Q: The target is a MerR family transcriptional regulator from Actinomycetes: MTAHELTIGEVADRFGLPTHVLRHWEAEGLLRPDRTASTHRRYGTDDLYRIASILNAKEAGLSLPDIRALLTATDPVSRKEVLARQRRLLAERLARTTAALRLVEGAIECTHEDITTCPNYRARVDLRLRESAHVTG

The starting binder is a nanobody, numbered sequentially along its chain: EVQLVESGGGLVQPGGSLRLSCAASGYTISKANVGWYRQAPGKGREFVAAINFNDRIKYADSVKGRFTISRDNSKNTVYLQMNSLRAEDTAVYYCAARGYDIFLLDYWGQGTQVTVSS

Backbone model:
């Protein structure tokens, strides 16, 4: 099922976006909607897929310059480089989030009334103190 | 259903010319990045030339000055004009198009053989 051409207002409503965001993306080279004879923007099915893809990329943490690079890349090496960099950033965030989760889980599972007596928490505090004490000394 | 069909390959002598065509159906090439790739026997697939949806063109260094990519939106077709052909240009040439979605895989044609030999 193909959608009819949509106005900028209809597209903005459909995706829950302000119209100025769509104009900004066009100015940044991410979108290239057709124009009517009266110069009004018209968005076809292809444009809607691209808008959805830009939103997915933003959810993955890609910047607009990176999204532009992915959308406009004419060679596979540039695309792989952008995606590989983002994979590394996401892996680092995953590692930090996992460590934070383990800290919280340890605190929840601790049965002591005073968390300062929990061995796992104590060890983490000691490690952080050791790391902060000018390790050369 | 998206289809890319290459044509225009063949046997040509060194220094000769060929024009490859990539006709698309179920897909609007003016809204996509479309490129040509080639694969010689026993080698990996290598980039040749591409045109993106903003009409920017890129060539591999090995073909710059000899090959010209172009697009005819009314025929939904991308062309590769290959001049001054050399034996090392012998390969199967593939047309590939990246869709509108950043993360989806490229669409590929089945390829057309180009053979440069005397």
């Amino acid at each position: 099922m193909t959608a009819h051409e949509l106005t900028i207002g209809e597209v903005a409503d459909r995706f829950g976006l302000p119209t100025h965001v769509l104009r900004h993306w066009e100015a940044e080279g991410l979108l290239r909607p057709d124009r009517t004879a009266s110069t009004h923007r018209r968005y076809g099915t292809d444009d809607l897929y691209r808008i959805a893809s830009i939103l997915n990329a933003k959810e993955a943490g890609l910047s607009l310059p990176d999204i532009r690079a992915l959308l406009t890349a004419t060679d596979p090496v540039s695309r792989k480089e952008v995606l590989a960099r983002q994979r590394r950033l996401l892996a680092e965030r995953l590692a930090r989030t996992t460590a934070a989760l383990r800290l919280v889980e340890g605190a929840i599972e601790c049965t002591h009334e005073d968390i300062t007596t929990c061995p796992n928490y104590r060890a983490r505090v000691d490690l952080r103190l050791r790391e902060s004490a000018h390790v050369t000394g | 259903e998206v289809q890319l069909v290459e044509s225009g390959g063949g046997l040509v002598q060194p220094g000769g010319s060929l024009r490859l065509s990539c006709a698309a159906s179920g897909y609007t090439i003016s809204k996509a990045n479309v490129g040509w790739y080639r694969q010689a026997p026993g080698k990996g697939r290598e980039f040749v030339a591409a045109i993106n949806f903003n009409d920017r063109i890129k060539y591999a260094d090995s073909v710059k000055g000899r090959f010209t990519i172009s697009r005819d939106n009314s025929k939904n077709t991308v062309y590769l004009q290959m001049n001054s052909l050399r034996a090392e240009d012998t390969a199967v040439y593939y047309c590939a198009a990246r869709g509108y979605d950043i993360f989806l895989l490229d669409y590929w044609g089945q390829g057309t053989q180009v053979t440069v030999s005397s």

A: Every structure and binding outcome here is a computed prediction, not a measurement.

Q: Does the Y100F/I102M design retain less predicted affinity than the starting binder?

A: No, it retains about the same, so the start remains the running best. Without its hydroxyl, binder residue 100 loses a hydrogen bond to target Asp46, while the longer Met102 adds contacts with target Ile54, Ala57 and Ile67. The two effects may cancel.

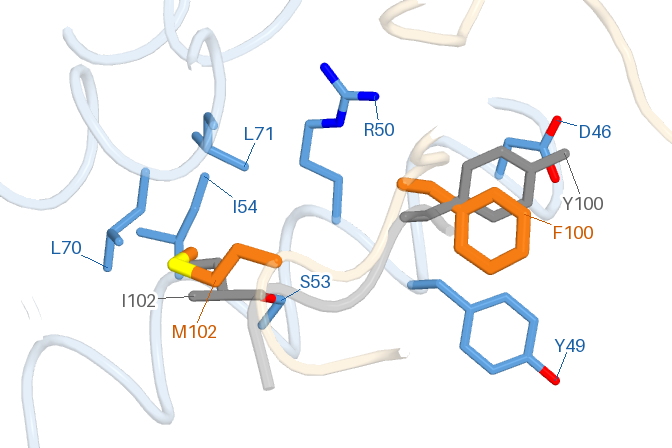
Y100F/I102M near Asp46, Ile54 and Leu70, with old side chains gray, new ones orange and target residues blue. Here and below, any dashes link polar atoms that lie close in one sampled model; a bond that most other predictions lack is treated as absent in the text.

Q: Is the predicted effect of T28R/L104G on affinity positive, negative or null?

A: Positive, and this becomes the running best. In CDR1, Thr28 only grazes target Asp46, whereas Arg28 forms salt bridges with it and target Asp34, which binder Lys31 releases. Residue 104 just brushes target Arg79 either way. A long cation plausibly suits this acidic patch, though neither mutation is tested alone.

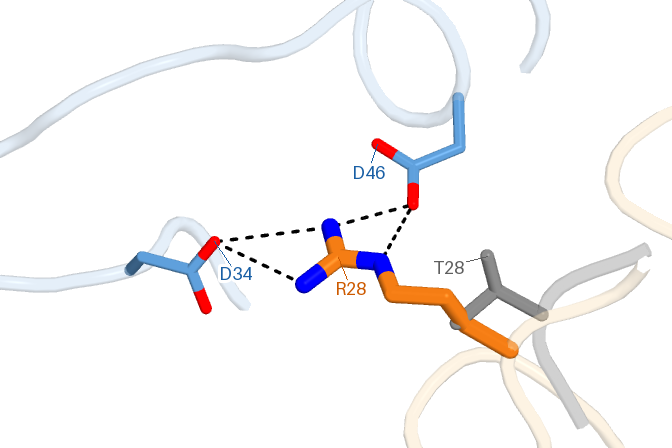
T28R beside target Asp34 and Asp46.

Q: How would binding shift if the binder took on K31F/F53H?

A: It is predicted to weaken greatly. Phe31 cannot keep lysine's salt bridge to target Asp47 or its hydrogen bond to the Arg32 backbone. In CDR2, His53 bonds to target Gly29 but gives up phenylalanine's packing against Leu30, Arg32, Arg50, Leu71 and Thr72. Either loss could matter.

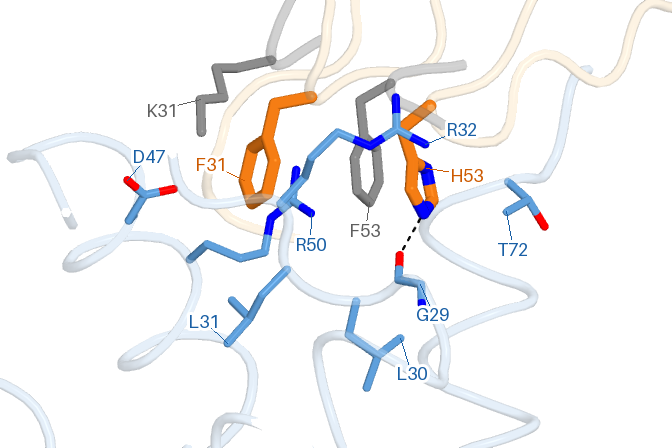
K31F/F53H with target Gly29, Arg32, Asp47 and Arg50.

Q: Is A50L/F53W/G99E expected to keep, gain or lose binding?

A: It is expected to lose binding. Trp53 rests against target Gly29 and Arg32 but leaves Leu30, Arg50, Leu71 and Thr72, perhaps because the double ring is too large to sit as phenylalanine does. Binder Leu50 loses alanine's packing with target Thr74, and Glu99 hardly reaches target Arg50.

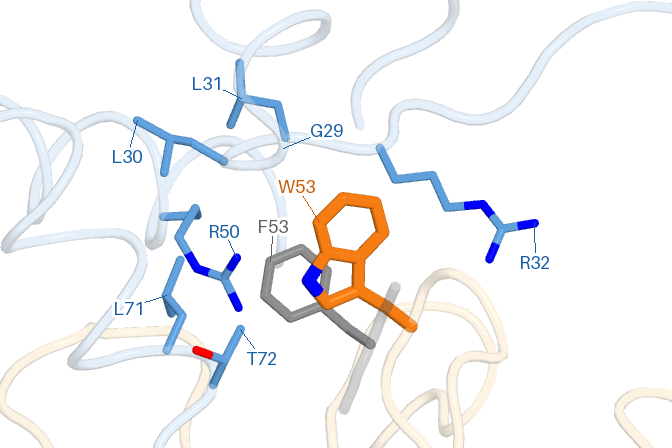
F53W among target Gly29, Leu30, Arg32 and Leu71.

Q: Does A50T/F53R/Y100F leave predicted binding intact?

A: No, it severely impairs modelled binding. The binder cannot be placed reliably, so its new contacts are unknown. One possibility is that Arg53 brings an unwelcome positive charge to where phenylalanine lies against target Arg32 and Arg50.

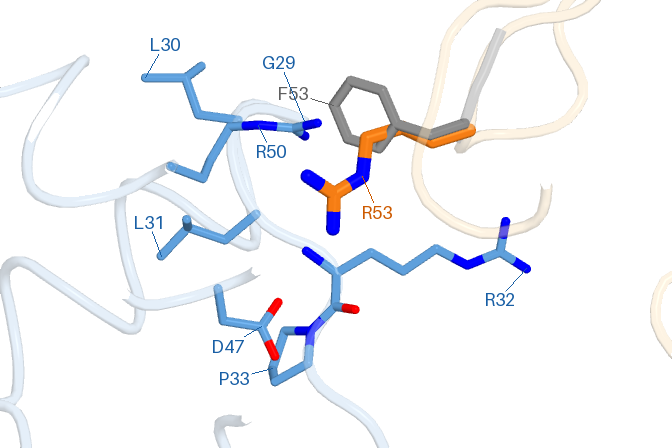
F53R laid onto the earlier design's pose, near target Leu30, Arg32 and Arg50.

Q: A quick check on K31R/N52D/Y100S: gain, loss or wash?

A: A predicted wash, so it is not carried forward. Arg31 preserves lysine's bonds and adds a salt bridge to target Asp34. Ser100 trades packing with target Tyr49 for hydrogen bonds to Asp46 and Arg50, while Asp52 draws away from target Thr72. The binder seems to accept either cation at 31.

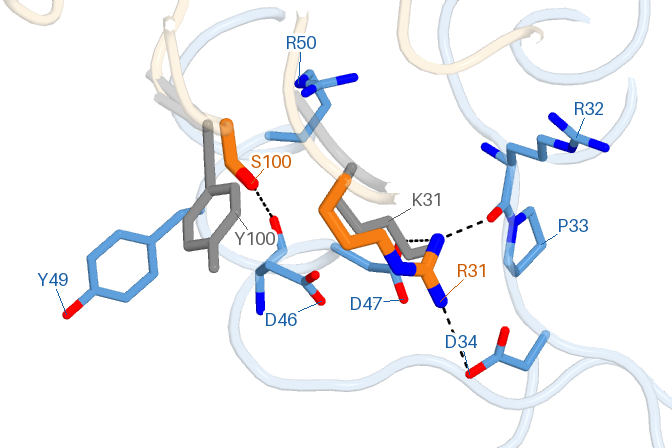
K31R/Y100S with target Asp34, Asp46, Asp47 and Arg50.

Q: Does N33T/V34Y/K58R retain less predicted affinity than the running best?

A: Yes, it retains less. Binder Asn33 hydrogen bonds to the target backbone at Leu71 and Ala73, but the shorter threonine keeps only the first bond. Arg58 loses lysine's salt bridge to target Asp75 despite having the same charge. Binder residue 34 makes no lasting contact, so any effect there is probably indirect.

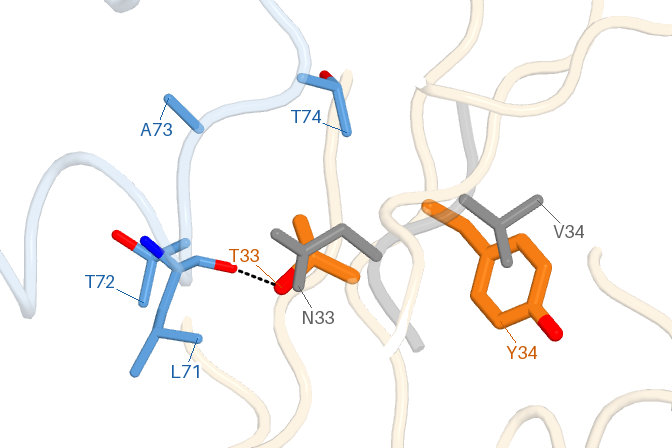
N33T/V34Y with the target stretch from Leu71 to Thr74.

Q: Is the modelled effect of N33Q/D101S/I102V positive, negative or null?

A: Positive, making this the running best. The longer Gln33 bonds to the target backbone at Thr72 and Ala73. In CDR3, Val102 exchanges target Leu71 for Ile67 while staying against Ile54 and Leu70, and Ser101 makes only faint contact. Binder Arg98 also gains a bond to the backbone of target Leu71. The combination may seat the loops better, but no single mutation can claim the credit.

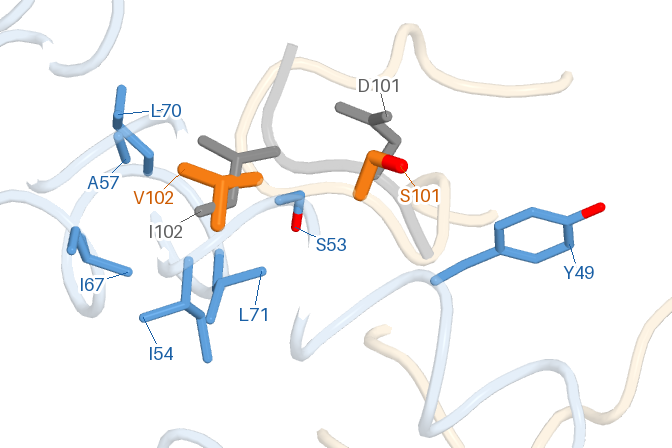
D101S/I102V with target Ser53, Ile54, Ile67 and Leu70.

Q: How would binding shift with Q33N/R98A/S101D?

A: It is predicted to weaken. Asn33 and Asp101 return to their earlier contacts. Ala98, however, loses arginine's hydrogen bonds to the target backbone at Leu70, Leu71 and Ala73. Those bonds may be worth more than any repulsion from nearby target Arg79.

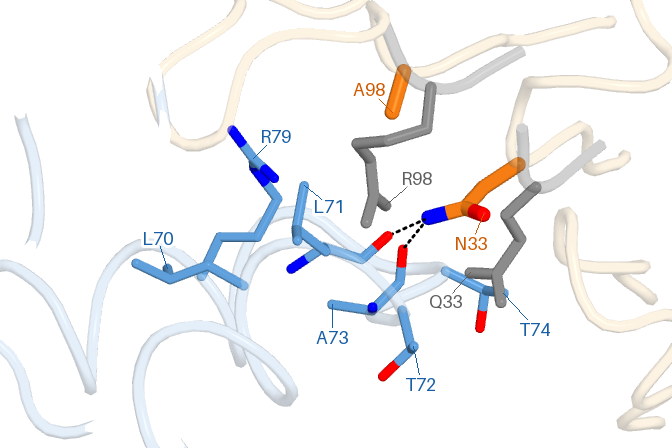
Q33N/R98A with target Leu70, Leu71, Ala73 and Arg79.

Q: Should Q33K/Y100R/F103L keep, gain or lose binding?

A: It is expected to lose a great deal. Arg100 gains a salt bridge to target Asp46, but binder Arg28 loses its own. Lys33 lacks glutamine's bonds to the target backbone. Leu103 also fails to reproduce phenylalanine's packing with target Ala57, Leu62, Leu70 and Leu83, suggesting that this hydrophobic patch prefers a broad ring.

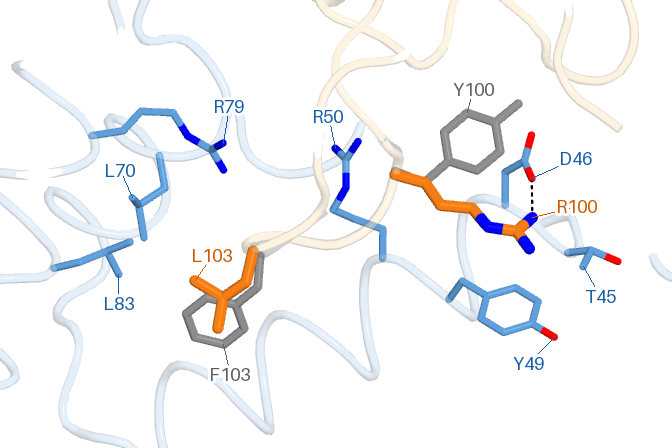
Y100R/F103L with target Asp46, Tyr49, Leu70 and Leu83.

Q: Does N54K/V102N leave binding intact?

A: No, predicted binding suffers badly, and no dependable arrangement of the complex emerges. Judging from the old contacts, Asn102 would put a polar amide among target Ile54, Ile67 and Leu70, which is probably costly. Lys54 also replaces a side chain that bonds to target Gly29.

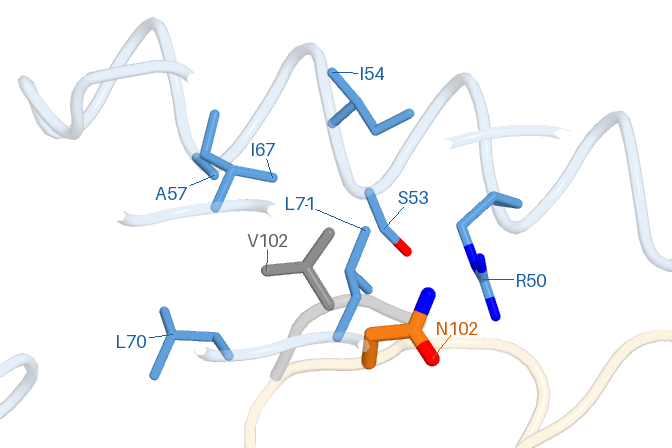
V102N with target Ile54, Ile67 and Leu70.

Q: And R98I/G104Y: gain, loss or wash?

A: A large predicted loss. Isoleucine's side chain cannot donate the hydrogen bonds that Arg98 makes to the target backbone. Tyr104 meanwhile loses the bond between glycine's backbone and target Arg79, so CDR3 gives up polar contacts at both positions.

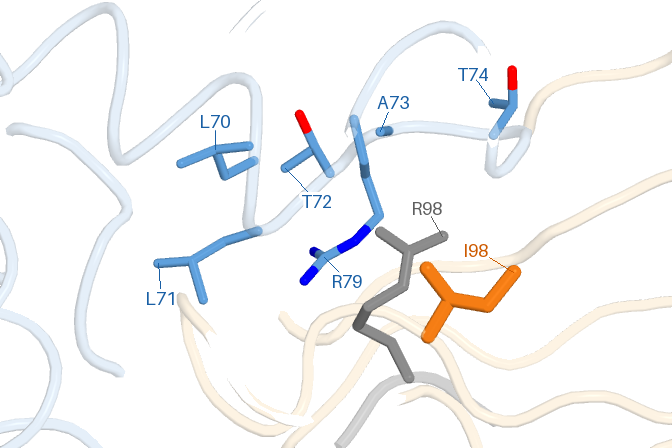
R98I near target Leu71, Ala73 and Arg79.

Q: Does Q33N/N54L/S101D retain less predicted affinity than the running best?

A: No, about the same, and the running best stands. Leu54 swaps a hydrogen bond to target Gly29 for packing against Gly29 and Arg32. Asn33 bonds to target Leu71 and Ala73, and Asp101 meets target Ser53. Since both reversions are tolerated here, R98A looks the likelier cause of the earlier decline with Q33N/R98A/S101D.

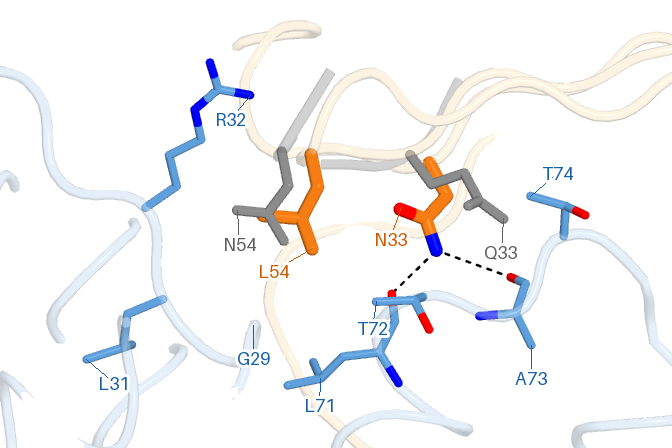
Q33N/N54L with target Gly29, Arg32, Leu71 and Ala73.

Q: Is the computed effect of Q33L/D55S/R98I positive, negative or null?

A: Strongly negative. Leu33 and Ile98 still touch the target, but their hydrocarbon side chains cannot bond to its backbone between Leu70 and Ala73. Ser55 also drops aspartate's salt bridge to target Arg32. Nonpolar contact seems a poor substitute for these polar interactions.

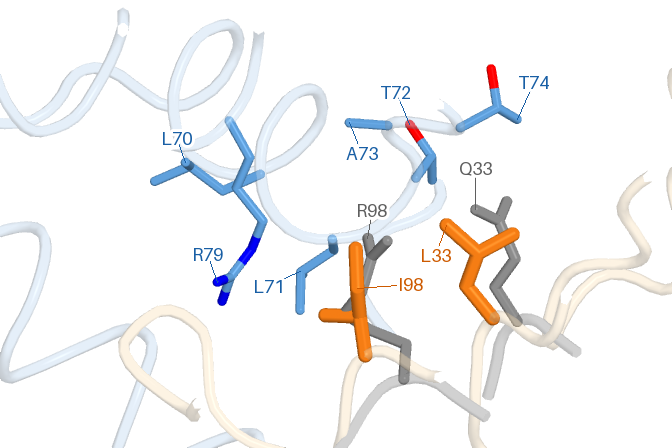
Q33L/R98I with target Thr72, Ala73 and Arg79.

Q: How would binding shift if the binder took on R98G/G99A/G104I?

A: It is expected to weaken sharply. Gly98 has no side chain to bond with the target, Ile104 loses the backbone bond to target Arg79, and Ala99 adds no firm contact. Even the unchanged Gln33 lets go of target Thr72 and Ala73, suggesting that the disturbance spreads beyond CDR3.

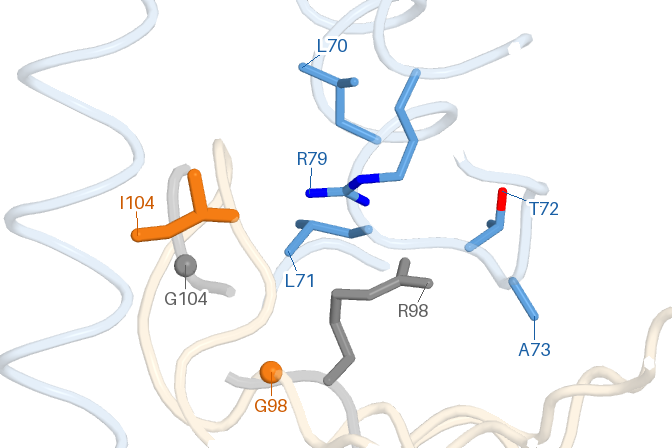
R98G/G104I with target Leu70, Ala73 and Arg79.

Q: Is R28G/F53Y/G104T expected to keep, gain or lose binding?

A: It is predicted to lose heavily. Gly28 forfeits the salt bridges to target Asp34 and Asp46. Tyr53 gains a hydrogen bond to target Gly29 but no longer lies against Leu71. Thr104 keeps the backbone bond to target Arg79, so the contacts point more toward the other two mutations.

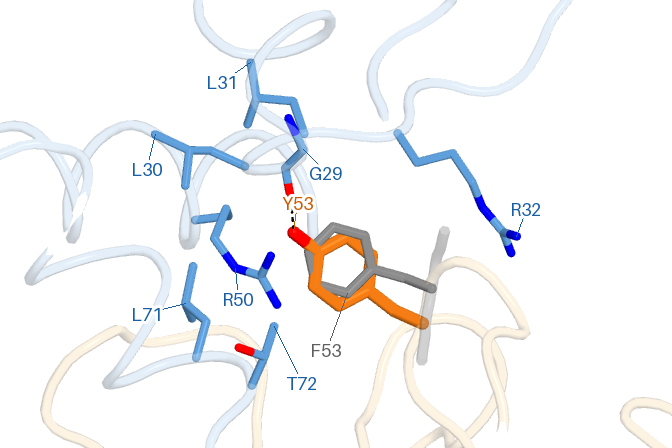
F53Y with target Gly29, Leu30, Arg32 and Leu71.

Q: Does R28Y/A32L/D55H leave binding intact?

A: No, it impairs predicted binding. Neither Tyr28 nor Leu32 holds steady contact, and the bridges from binder position 28 disappear again. His55 replaces a salt bridge to target Arg32 with a hydrogen bond and packing. Poorer charge pairing is a reasonable explanation.

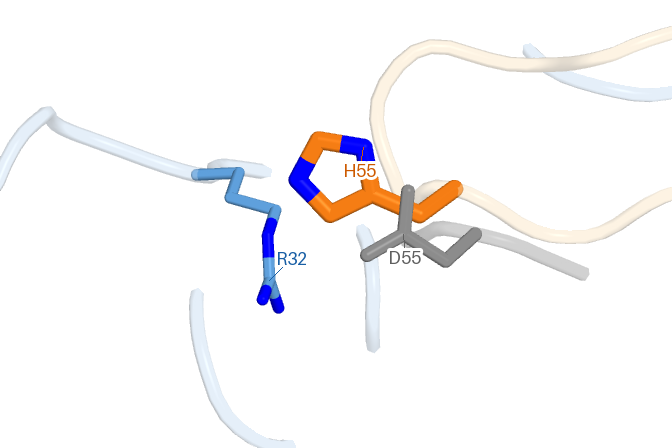
D55H beside target Arg32.

Q: A quick check on N54L/R56E/S101D: gain, loss or wash?

A: A predicted gain, and it becomes the running best. Binder Arg56 has no stable target partner, whereas Glu56 forms a salt bridge with target Arg68. Leu54 sits against target Gly29 and Arg32, and Asp101 against Ser53. Those two mutations bring no gain alongside Q33N, which points toward the charge reversal, although the designs also differ at 33.

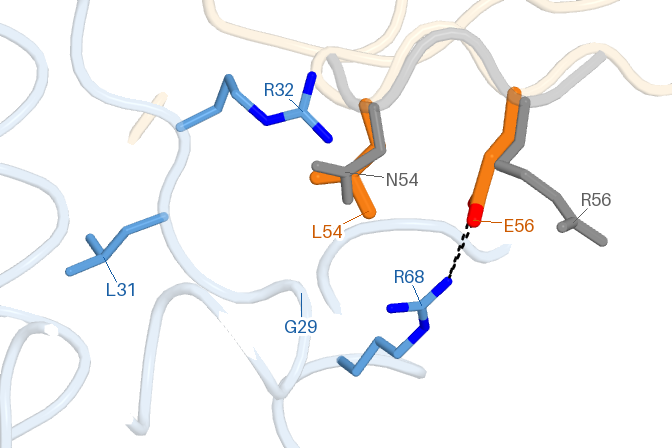
N54L/R56E with target Gly29, Arg32 and Arg68.

Q: Which design is best overall?

A: The one combining T28R/L104G, N33Q/I102V and N54L/R56E, with residue 101 back to aspartate. It is predicted to bind far better than the start, with a confidently modelled interface.

Its sequence is: EVQLVESGGGLVQPGGSLRLSCAASGYRISKAQVGWYRQAPGKGREFVAAINFLDEIKYADSVKGRFTISRDNSKNTVYLQMNSLRAEDTAVYYCAARGYDVFGLDYWGQGTQVTVSS

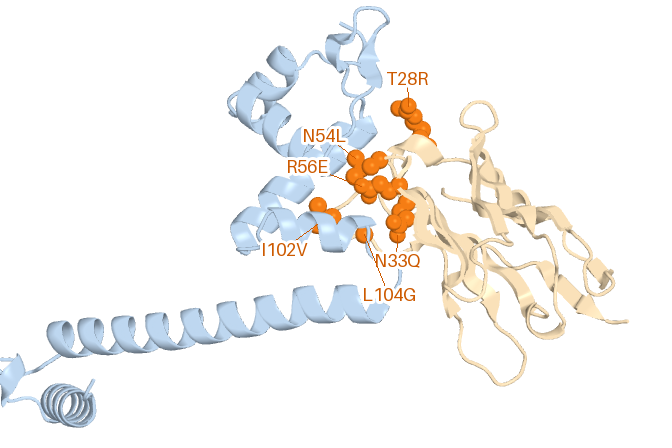
The whole final complex, with the target pale blue, the binder pale orange and side chains that differ from the start as orange spheres.

Q: What does this target want from a binder?

A: The predictions favor matched charges around hydrophobic contacts, though each preference is inferred from mutations made in groups. On the binder, Arg28 and a lysine or arginine at 31 meet target Asp34, Asp46 and Asp47, while Glu56 meets target Arg68. Phe53 spans target Leu30 and Leu71, a nonpolar residue such as Val102 fits against Ile54, Ile67 and Leu70, and Phe103 covers Ala57, Leu62 and Leu83.

They also favor hydrogen bonds to the target backbone from Leu70 to Ala73, supplied by binder Arg98 and a glutamine or asparagine at 33. Glycine appears to suit binder position 104, while 100 and 101 tolerate some variation.

The changes to avoid are replacing Arg98, removing the positive charge at 28 or 31, swapping Phe53 for a larger or more polar residue, making 102 polar, shrinking Phe103 and losing the amide at 33.